A tryptophan, set in a strand among loops and helices, marked the binding site on the target, a methyltransferase domain-containing protein from a Patescibacteria bacterium. All structures and binding outcomes described here came from computation, and none was measured.

Target sequence: MNTFSDPQNIVEQGDFFPGQEVADFGVGSGAYTMAIARKIAGDPKSRVFAIDVQRDLLDRVASEAENEHLDSVNVVWGDLETQGGSRLKDASVSAVVIANTLFQLEDKKAVLKEAWRVLRSDGRLIIVDWSESFGNIGPKEDHVVTEATAKTLTEETGFIFDRNLKAGEHHYGFMSRKN

Starting sequence of the 63-residue minibinder: MEELIENLNFEEANIYYEFRQMVRYGGYDKEEAKAILKFLAKEFGFSEEFVKILDEEIDELFR

Folding the sequences together gives this model.
Amino acid sequence: MNTFSDPQNIVEQGDFFPGQEVADFGVGSGAYTMAIARKIAGDPKSRVFAIDVQRDLLDRVASEAENEHLDSVNVVWGDLETQGGSRLKDASVSAVVIANTLFQLEDKKAVLKEAWRVLRSDGRLIIVDWSESFGNIGPKEDHVVTEATAKTLTEETGFIFDRNLKAGEHHYGFMSRKN
Amino acid sequence: MEELIENLNFEEANIYYEFRQMVRYGGYDKEEAKAILKFLAKEFGFSEEFVKILDEEIDELFR
């Protein structure tokens, strides 16, 4: 069921493999964190850092990861709209995922700058969000971050577009690279 | 209310948290959010108890 997006489909397209360190900016239900953790499982170096300001979202993801024995999941209470707010070090992860989160944020550039900071020089950014308001399911039209806007914001931050990802009928997805 | 949320199954919990984020940040007022809940409940067959949990979340957000 793909009410709000298809995390497994995106993760299959996102070049995830065991041994990677990945940041999930904005956790939501935890669906992306869990899908990434399953995909990169099988290497003791694997890490998924799940960052959100909402403690109850993080507590739930931590509990789900414990129940599935996904030791790579690390929850982080942080404000992504503040410089350094992810609490991750410069150039510490190979990928950042921002899924269904940009529409929620006031300072979208701040979050993208934080993603840039934490990514290694060959690292990648994956954006997934609502392509338009979808009746009674997606954000109201003036709260949609369009694909064109998201691509412009990532380019202005310094990211280089890599490719589109298939994200379903009501979402867009794309990958960009730090270099 | 926390105890009811903790007792949701995996699929219900995912819907609950995604719905909460949509109501909080999606730009809708209270009446619009309740209309969305009615639509989703009919479309996906939510139980009366689950609808009540989501309806109370809307009330909490908007006081």

The binder's second helix ran from the target's Arg60 past Ser29 and Gln54 to Phe103 and Trp130. The following loop and third helix lay against the target loop spanning Asn136 to Lys140. All replacements were made in the binder, each time in the current lead, which was initially the starting design.

The candidate bearing tyrosine 17 to phenylalanine and arginine 24 to histidine was predicted to engage the target less tightly than the current lead. It could not be placed reliably. In the second helix, Tyr17 had rested against target Ser29, Leu57 and Arg60, and Arg24 had hydrogen-bonded to target Gln54. Losing the hydroxyl or the arginine's reach may have been responsible.

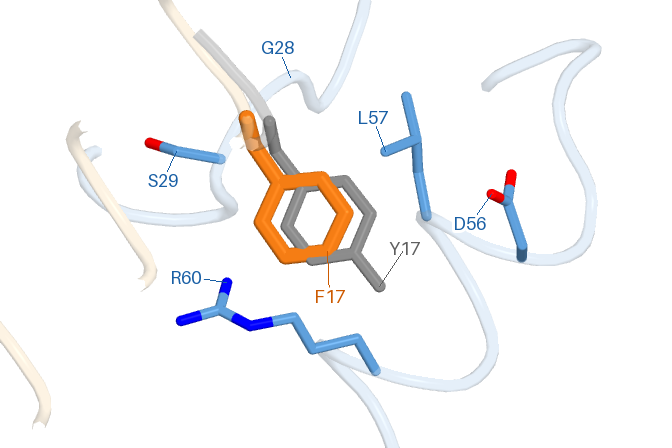
Tyrosine 17 to phenylalanine near target Ser29, Leu57 and Arg60, with the old side chain gray, the new one orange and target residues blue. The close-ups each come from a single predicted structure, whose polar contacts are dashed; only those that persist from model to model count as bonds in the text.

Tyrosine 17 to histidine with glycine 26 to asparagine amounted to a large loss in predicted binding. No dependable complex emerged. Histidine offered less surface to target Leu57, while asparagine may have disturbed the loop where Gly26 had made a backbone-to-backbone hydrogen bond with target Lys140.

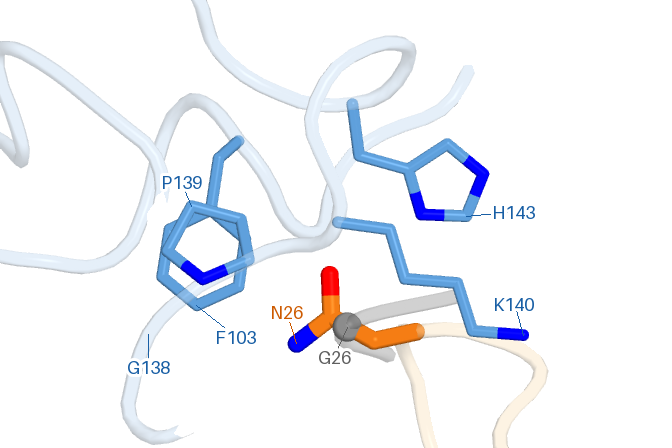
Glycine 26 to asparagine near target Pro139, Lys140 and His143.

For arginine 24 to glutamate with glutamate 32 to methionine, the prediction was that binding deteriorated sharply. The binding geometry was left uncertain. The pair reversed the charge facing target Gln54 and removed the third-helix carboxylate that had formed a salt bridge with target Lys140, either of which could have been costly.

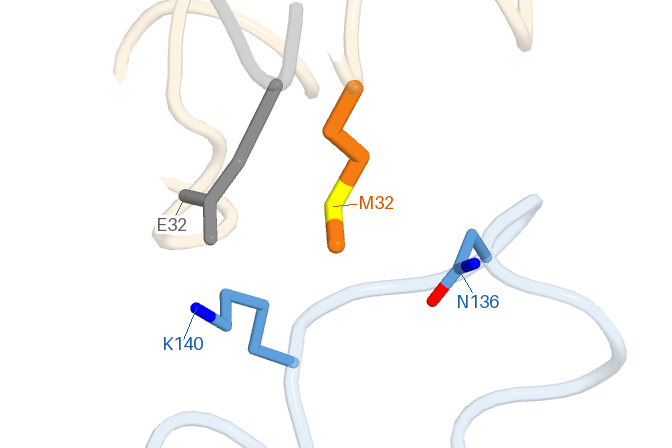
Glutamate 32 to methionine near target Asn136 and Lys140.

The variant with glutamate 18 to alanine, tyrosine 28 to phenylalanine and phenylalanine 39 to tyrosine showed a loss in computed affinity. Ala18 still touched target Phe4 but gave up the hydrogen bond to Ser29. Phe28 stayed against the target loop without tyrosine's hydrogen bonds to the Gly138 and Lys140 backbone. Tyr39 kept the contact with target Ile137, while binder Met22 lost target Phe103. The missing hydrogen bonds offered a plausible explanation.

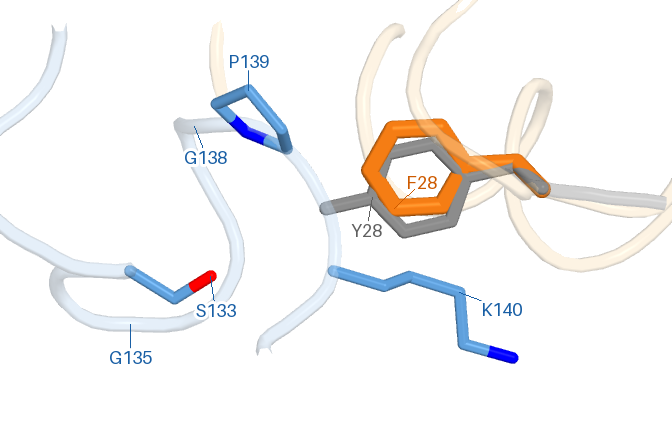
Tyrosine 28 to phenylalanine near target Gly138, Pro139 and Lys140.

Following glutamate 18 to leucine and glutamine 21 to tyrosine, modelled binding was greatly reduced. The binder found no convincing position. These second-helix residues had hydrogen-bonded to target Ser29 and Gln104, respectively, and a hydrocarbon chain and a bulky ring may have suited that polar surface poorly.

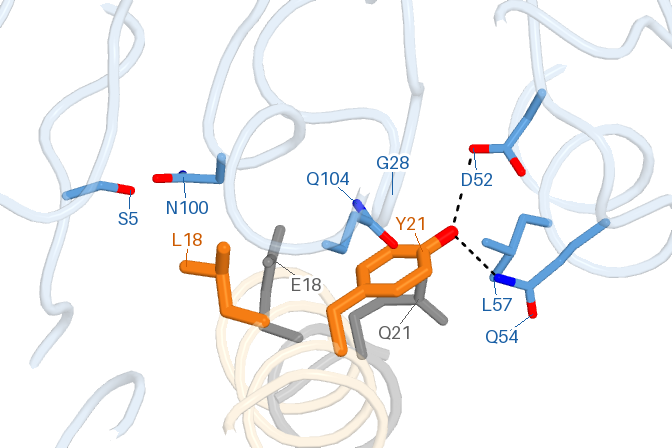
Glutamine 21 to tyrosine and glutamate 18 to leucine near target Gly28, Asn100 and Gln104.

The binder carrying glutamine 21 to arginine and tyrosine 25 to methionine was expected to engage the target far less tightly than the current lead. Its placement was unresolved. Both original residues had met target Gln104, one by hydrogen bonding and one by packing, and the longer cation or the missing ring may have spoiled that arrangement.

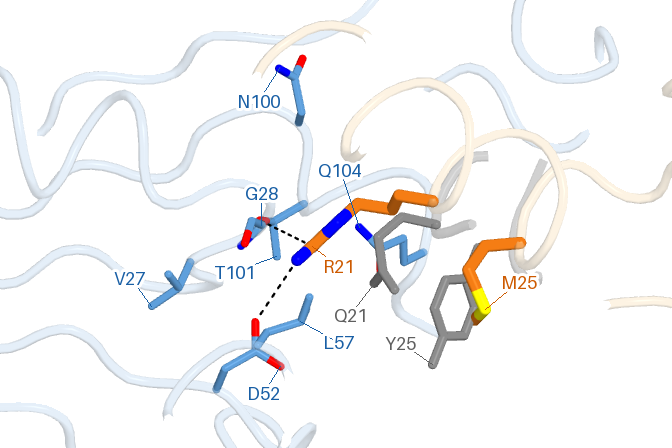
Glutamine 21 to arginine and tyrosine 25 to methionine near target Asn100, Thr101 and Gln104.

Alanine 13 to leucine, methionine 22 to isoleucine and phenylalanine 39 to asparagine together represented a gain in predicted binding. Leu13, like alanine, only grazed target Arg60. Ile22 retained target Phe103, Trp130 and Gly138 but not Pro139, and Asn39 traded packing on target Ile137 for a faint contact with Gly135. A more rigid, branched side chain may have suited the aromatic patch, although the contacts gave no clear reason. This candidate became the current lead.

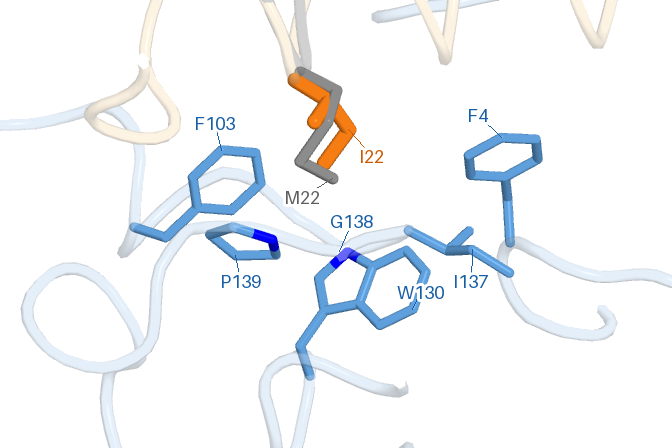
Methionine 22 to isoleucine near target Phe103, Trp130 and Gly138.

With isoleucine 15 to alanine, arginine 24 to glutamine and glycine 26 to leucine, the calculation indicated that binding deteriorated severely. No trustworthy arrangement was obtained. Ile15 had only brushed target Phe4, so the shorter reach toward target Gln54, or added bulk in the loop bonded to target Lys140, seemed likelier causes.

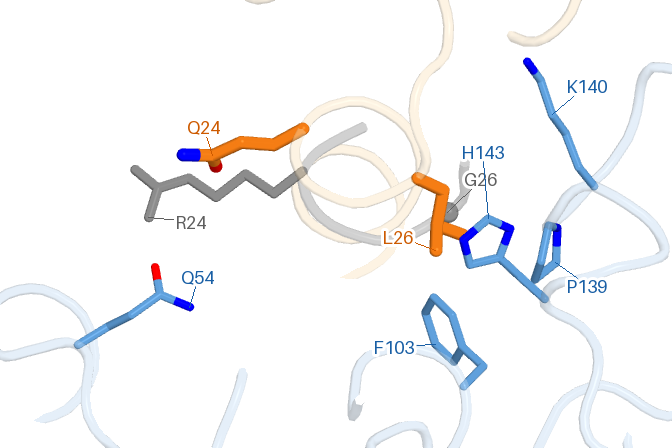
Glycine 26 to leucine and arginine 24 to glutamine near target Gln54, Lys140 and His143.

The variant combining glutamate 32 to alanine and asparagine 39 to aspartate lost computed affinity. Ala32 had no lasting contact with the target, and Asp39 lightly touched target Asn136 instead of Gly135. Loss of the salt bridge to target Lys140 was the simplest interpretation, though the new charge may also have contributed.

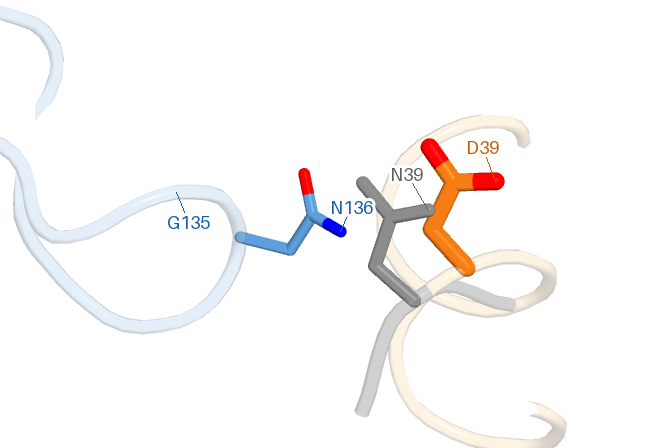
Asparagine 39 to aspartate near target Gly135 and Asn136.

After glutamate 18 to asparagine and isoleucine 36 to valine, modelled binding was essentially unaltered. Asn18 kept target Phe4 but lost the hydrogen bonds to Ser29, and Val36 still lay against target Asn136. Binder Asn14 switched its hydrogen bond from target Arg60 to Ser29, perhaps compensating. The replacements were not kept.

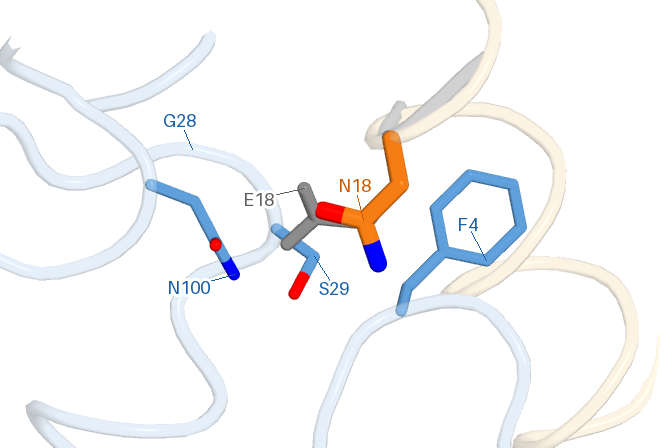
Glutamate 18 to asparagine near target Phe4 and Ser29.

The candidate bearing arginine 24 to glutamine, glycine 27 to leucine and tyrosine 28 to arginine was predicted to bind much less tightly than the current lead. The model gave no credible complex. Tyr28 had covered target Gly138 to Lys140 and hydrogen-bonded to their backbone and to Ser133. Arginine there put a positive charge near target Lys140, and Leu27 may have crowded Lys140 and His143. The bond from Arg24 to target Gln54 was also at risk.

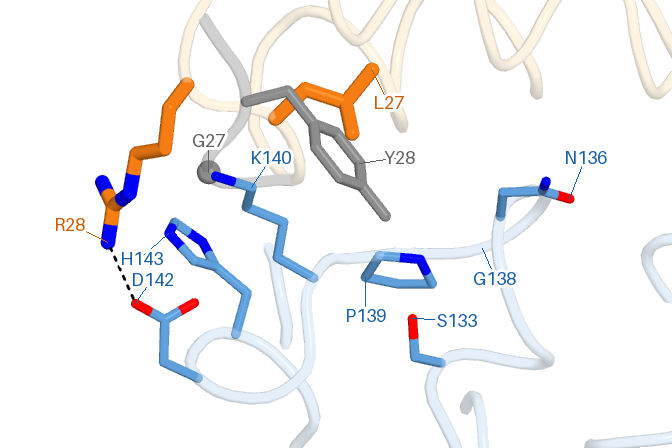
Tyrosine 28 to arginine and glycine 27 to leucine near target Pro139, Lys140 and His143.

Isoleucine 36 to glycine with phenylalanine 44 to glutamate proved a large gain for predicted binding. In the third helix, Glu44 hydrogen-bonded to target Thr3, where phenylalanine had only packed. Gly36 skimmed target Gly135 to Ile137, and removing the side chain may have let that loop approach. Consistent with this, binder Tyr28 gained packing on target Asn136, the Glu32 backbone bonded to the same residue, and Asn39 bonded to the target Gly135 backbone. Both replacements entered the current lead.

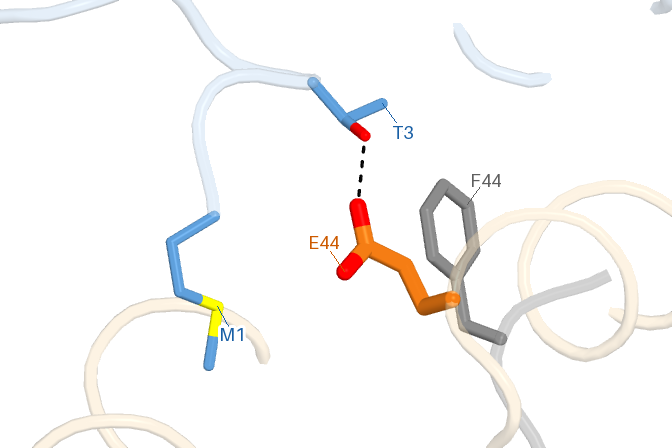
Phenylalanine 44 to glutamate near target Met1 and Thr3.

For isoleucine 5 to leucine with phenylalanine 10 to glutamine, computed binding held steady. Position 5, in the first helix, stayed clear of the target. Gln10 exchanged packing on target Glu64 for a hydrogen bond to Arg60, apparently an even trade, and the current lead stood.

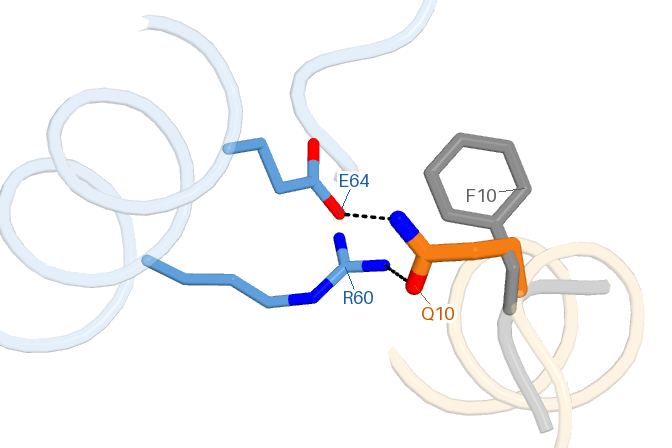
Phenylalanine 10 to glutamine near target Arg60 and Glu64.

The variant with glutamate 18 to aspartate and alanine 35 to glutamate showed no appreciable change in predicted affinity. The shorter carboxylate preserved the packing on target Phe4 and the hydrogen bonds to Ser29, while Glu35 remained at the fringe of target Asn136. Neither was retained.

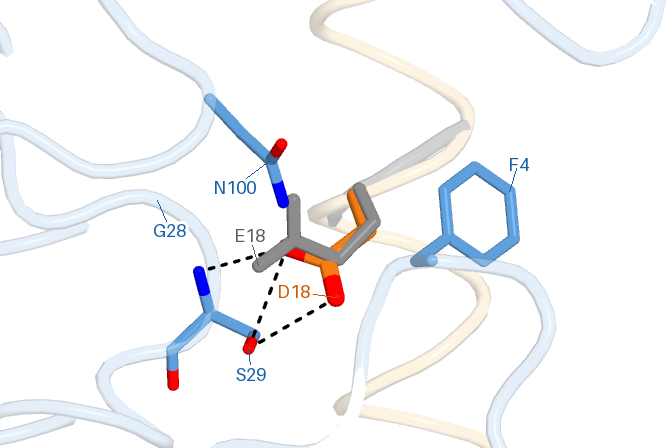
Glutamate 18 to aspartate near target Phe4 and Ser29.

Following phenylalanine 19 to leucine and arginine 24 to tyrosine, modelled binding was reduced. Leu19 lost a marginal contact with target Phe4, and Tyr24 approached target Gln54 without hydrogen bonding. Binder Glu18 also lost its bond to the target Ser29 backbone, and Gln21 its packing on target Gln104, suggesting a less snug second helix.

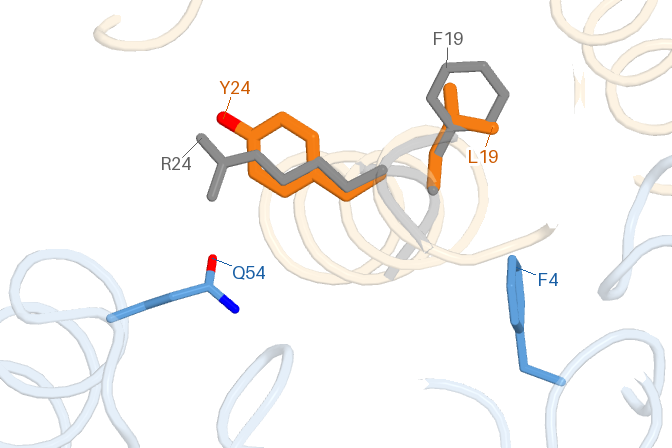
Arginine 24 to tyrosine and phenylalanine 19 to leucine near target Gln54 and Phe4.

The binder carrying phenylalanine 10 to glutamine, glutamate 12 to glutamine and glutamate 18 to aspartate was expected to bind about as tightly as the current lead. Gln10 made only glancing contact with target Arg60 and Glu64, position 12 stayed off the interface, and Asp18 again held target Ser29. The current lead was unchanged.

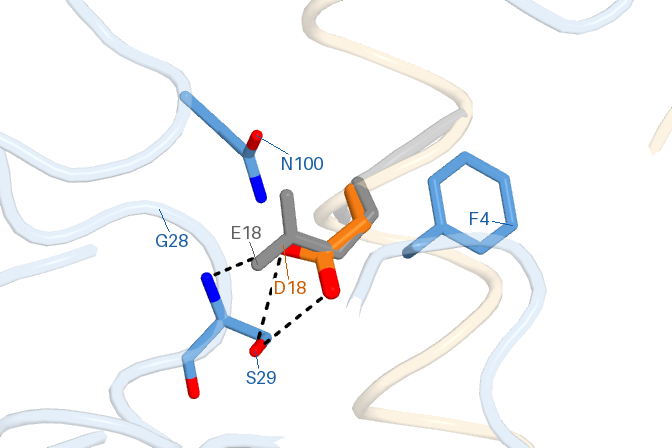
Glutamate 18 to aspartate near target Phe4, Gly28 and Ser29.

Phenylalanine 10 to glutamine with phenylalanine 46 to leucine registered as a gain in predicted binding. Gln10 again lay loosely beside target Arg60 and Glu64, and loop position 46 made no sustained target contact. Binder Ile22 gained packing on target Ile137, while Tyr28 lost its bond to target Ser133. Since Gln10 had appeared in neutral candidates, an indirect effect of Leu46 was possible but unproven. The pair was carried forward.

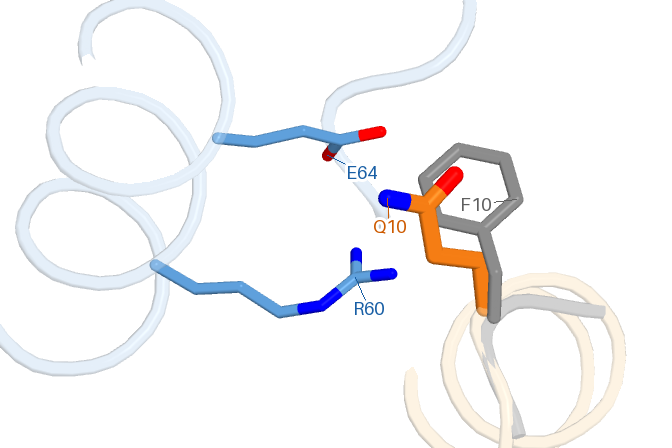
Phenylalanine 10 to glutamine beside target Arg60 and Glu64.

With glutamate 57 to methionine and leucine 61 to isoleucine, the prediction was that binding improved. Both positions lay in the fourth helix, away from the target. Binder Glu44 added packing on target Thr3, but the contacts otherwise left the gain unexplained. Both replacements were adopted.

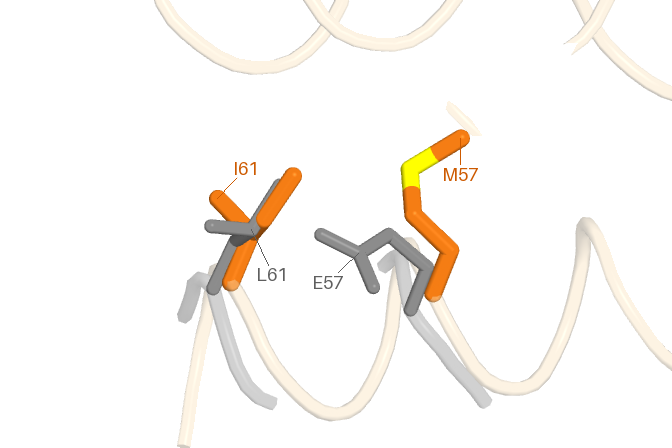
Glutamate 57 to methionine and leucine 61 to isoleucine, with no target residue near enough to draw.

That candidate was the best overall, with a confidently modelled interface and far better predicted binding than the starting design. It carried Gln10, Leu13, Ile22, Gly36, Asn39, Glu44, Leu46, Met57 and Ile61.

Final sequence: MEELIENLNQEELNIYYEFRQIVRYGGYDKEEAKAGLKNLAKEEGLSEEFVKILDEMIDEIFR

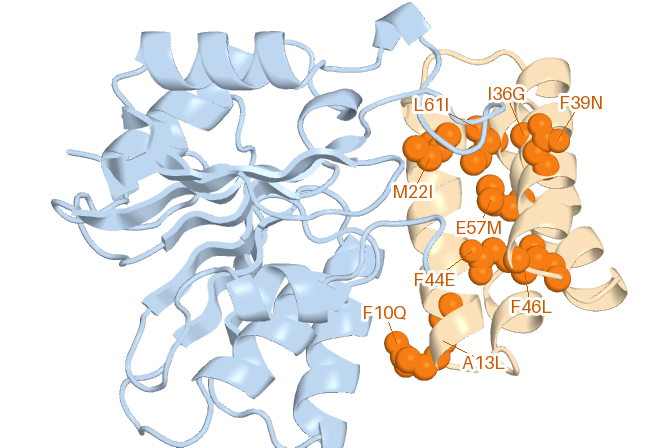
The final complex, with the target pale blue, the binder pale orange and side chains differing from the start as orange spheres.

Because replacements always came in groups, preferences at single positions remained inferences. On the second helix, the predictions favored a hydrophobic residue at 22 against target Phe103 and Trp130, with polar groups nearby: Arg20 for target Gln54 and Asp56, Gln21 for Gln104, and Arg24 for Gln54. They also favored keeping Tyr17 against target Leu57 and Arg60, and Tyr25 against Gln104. Position 18, facing target Ser29, tolerated glutamate, aspartate or asparagine.

Along the target loop ending at Lys140, the predictions favored glycines at binder positions 26 and 27, a tyrosine at 28 to bond with the target backbone, and a carboxylate at 32 for the lysine. The best designs also had glycine at 36, a neutral amide at 39 and glutamate at 44 for target Thr3. The changes to avoid were those found only in candidates predicted to bind more weakly: replacing Tyr17, Gln21, Arg24, Tyr25 or Tyr28, placing a nonpolar residue at 18, enlarging the loop glycines, or removing the charge at 32.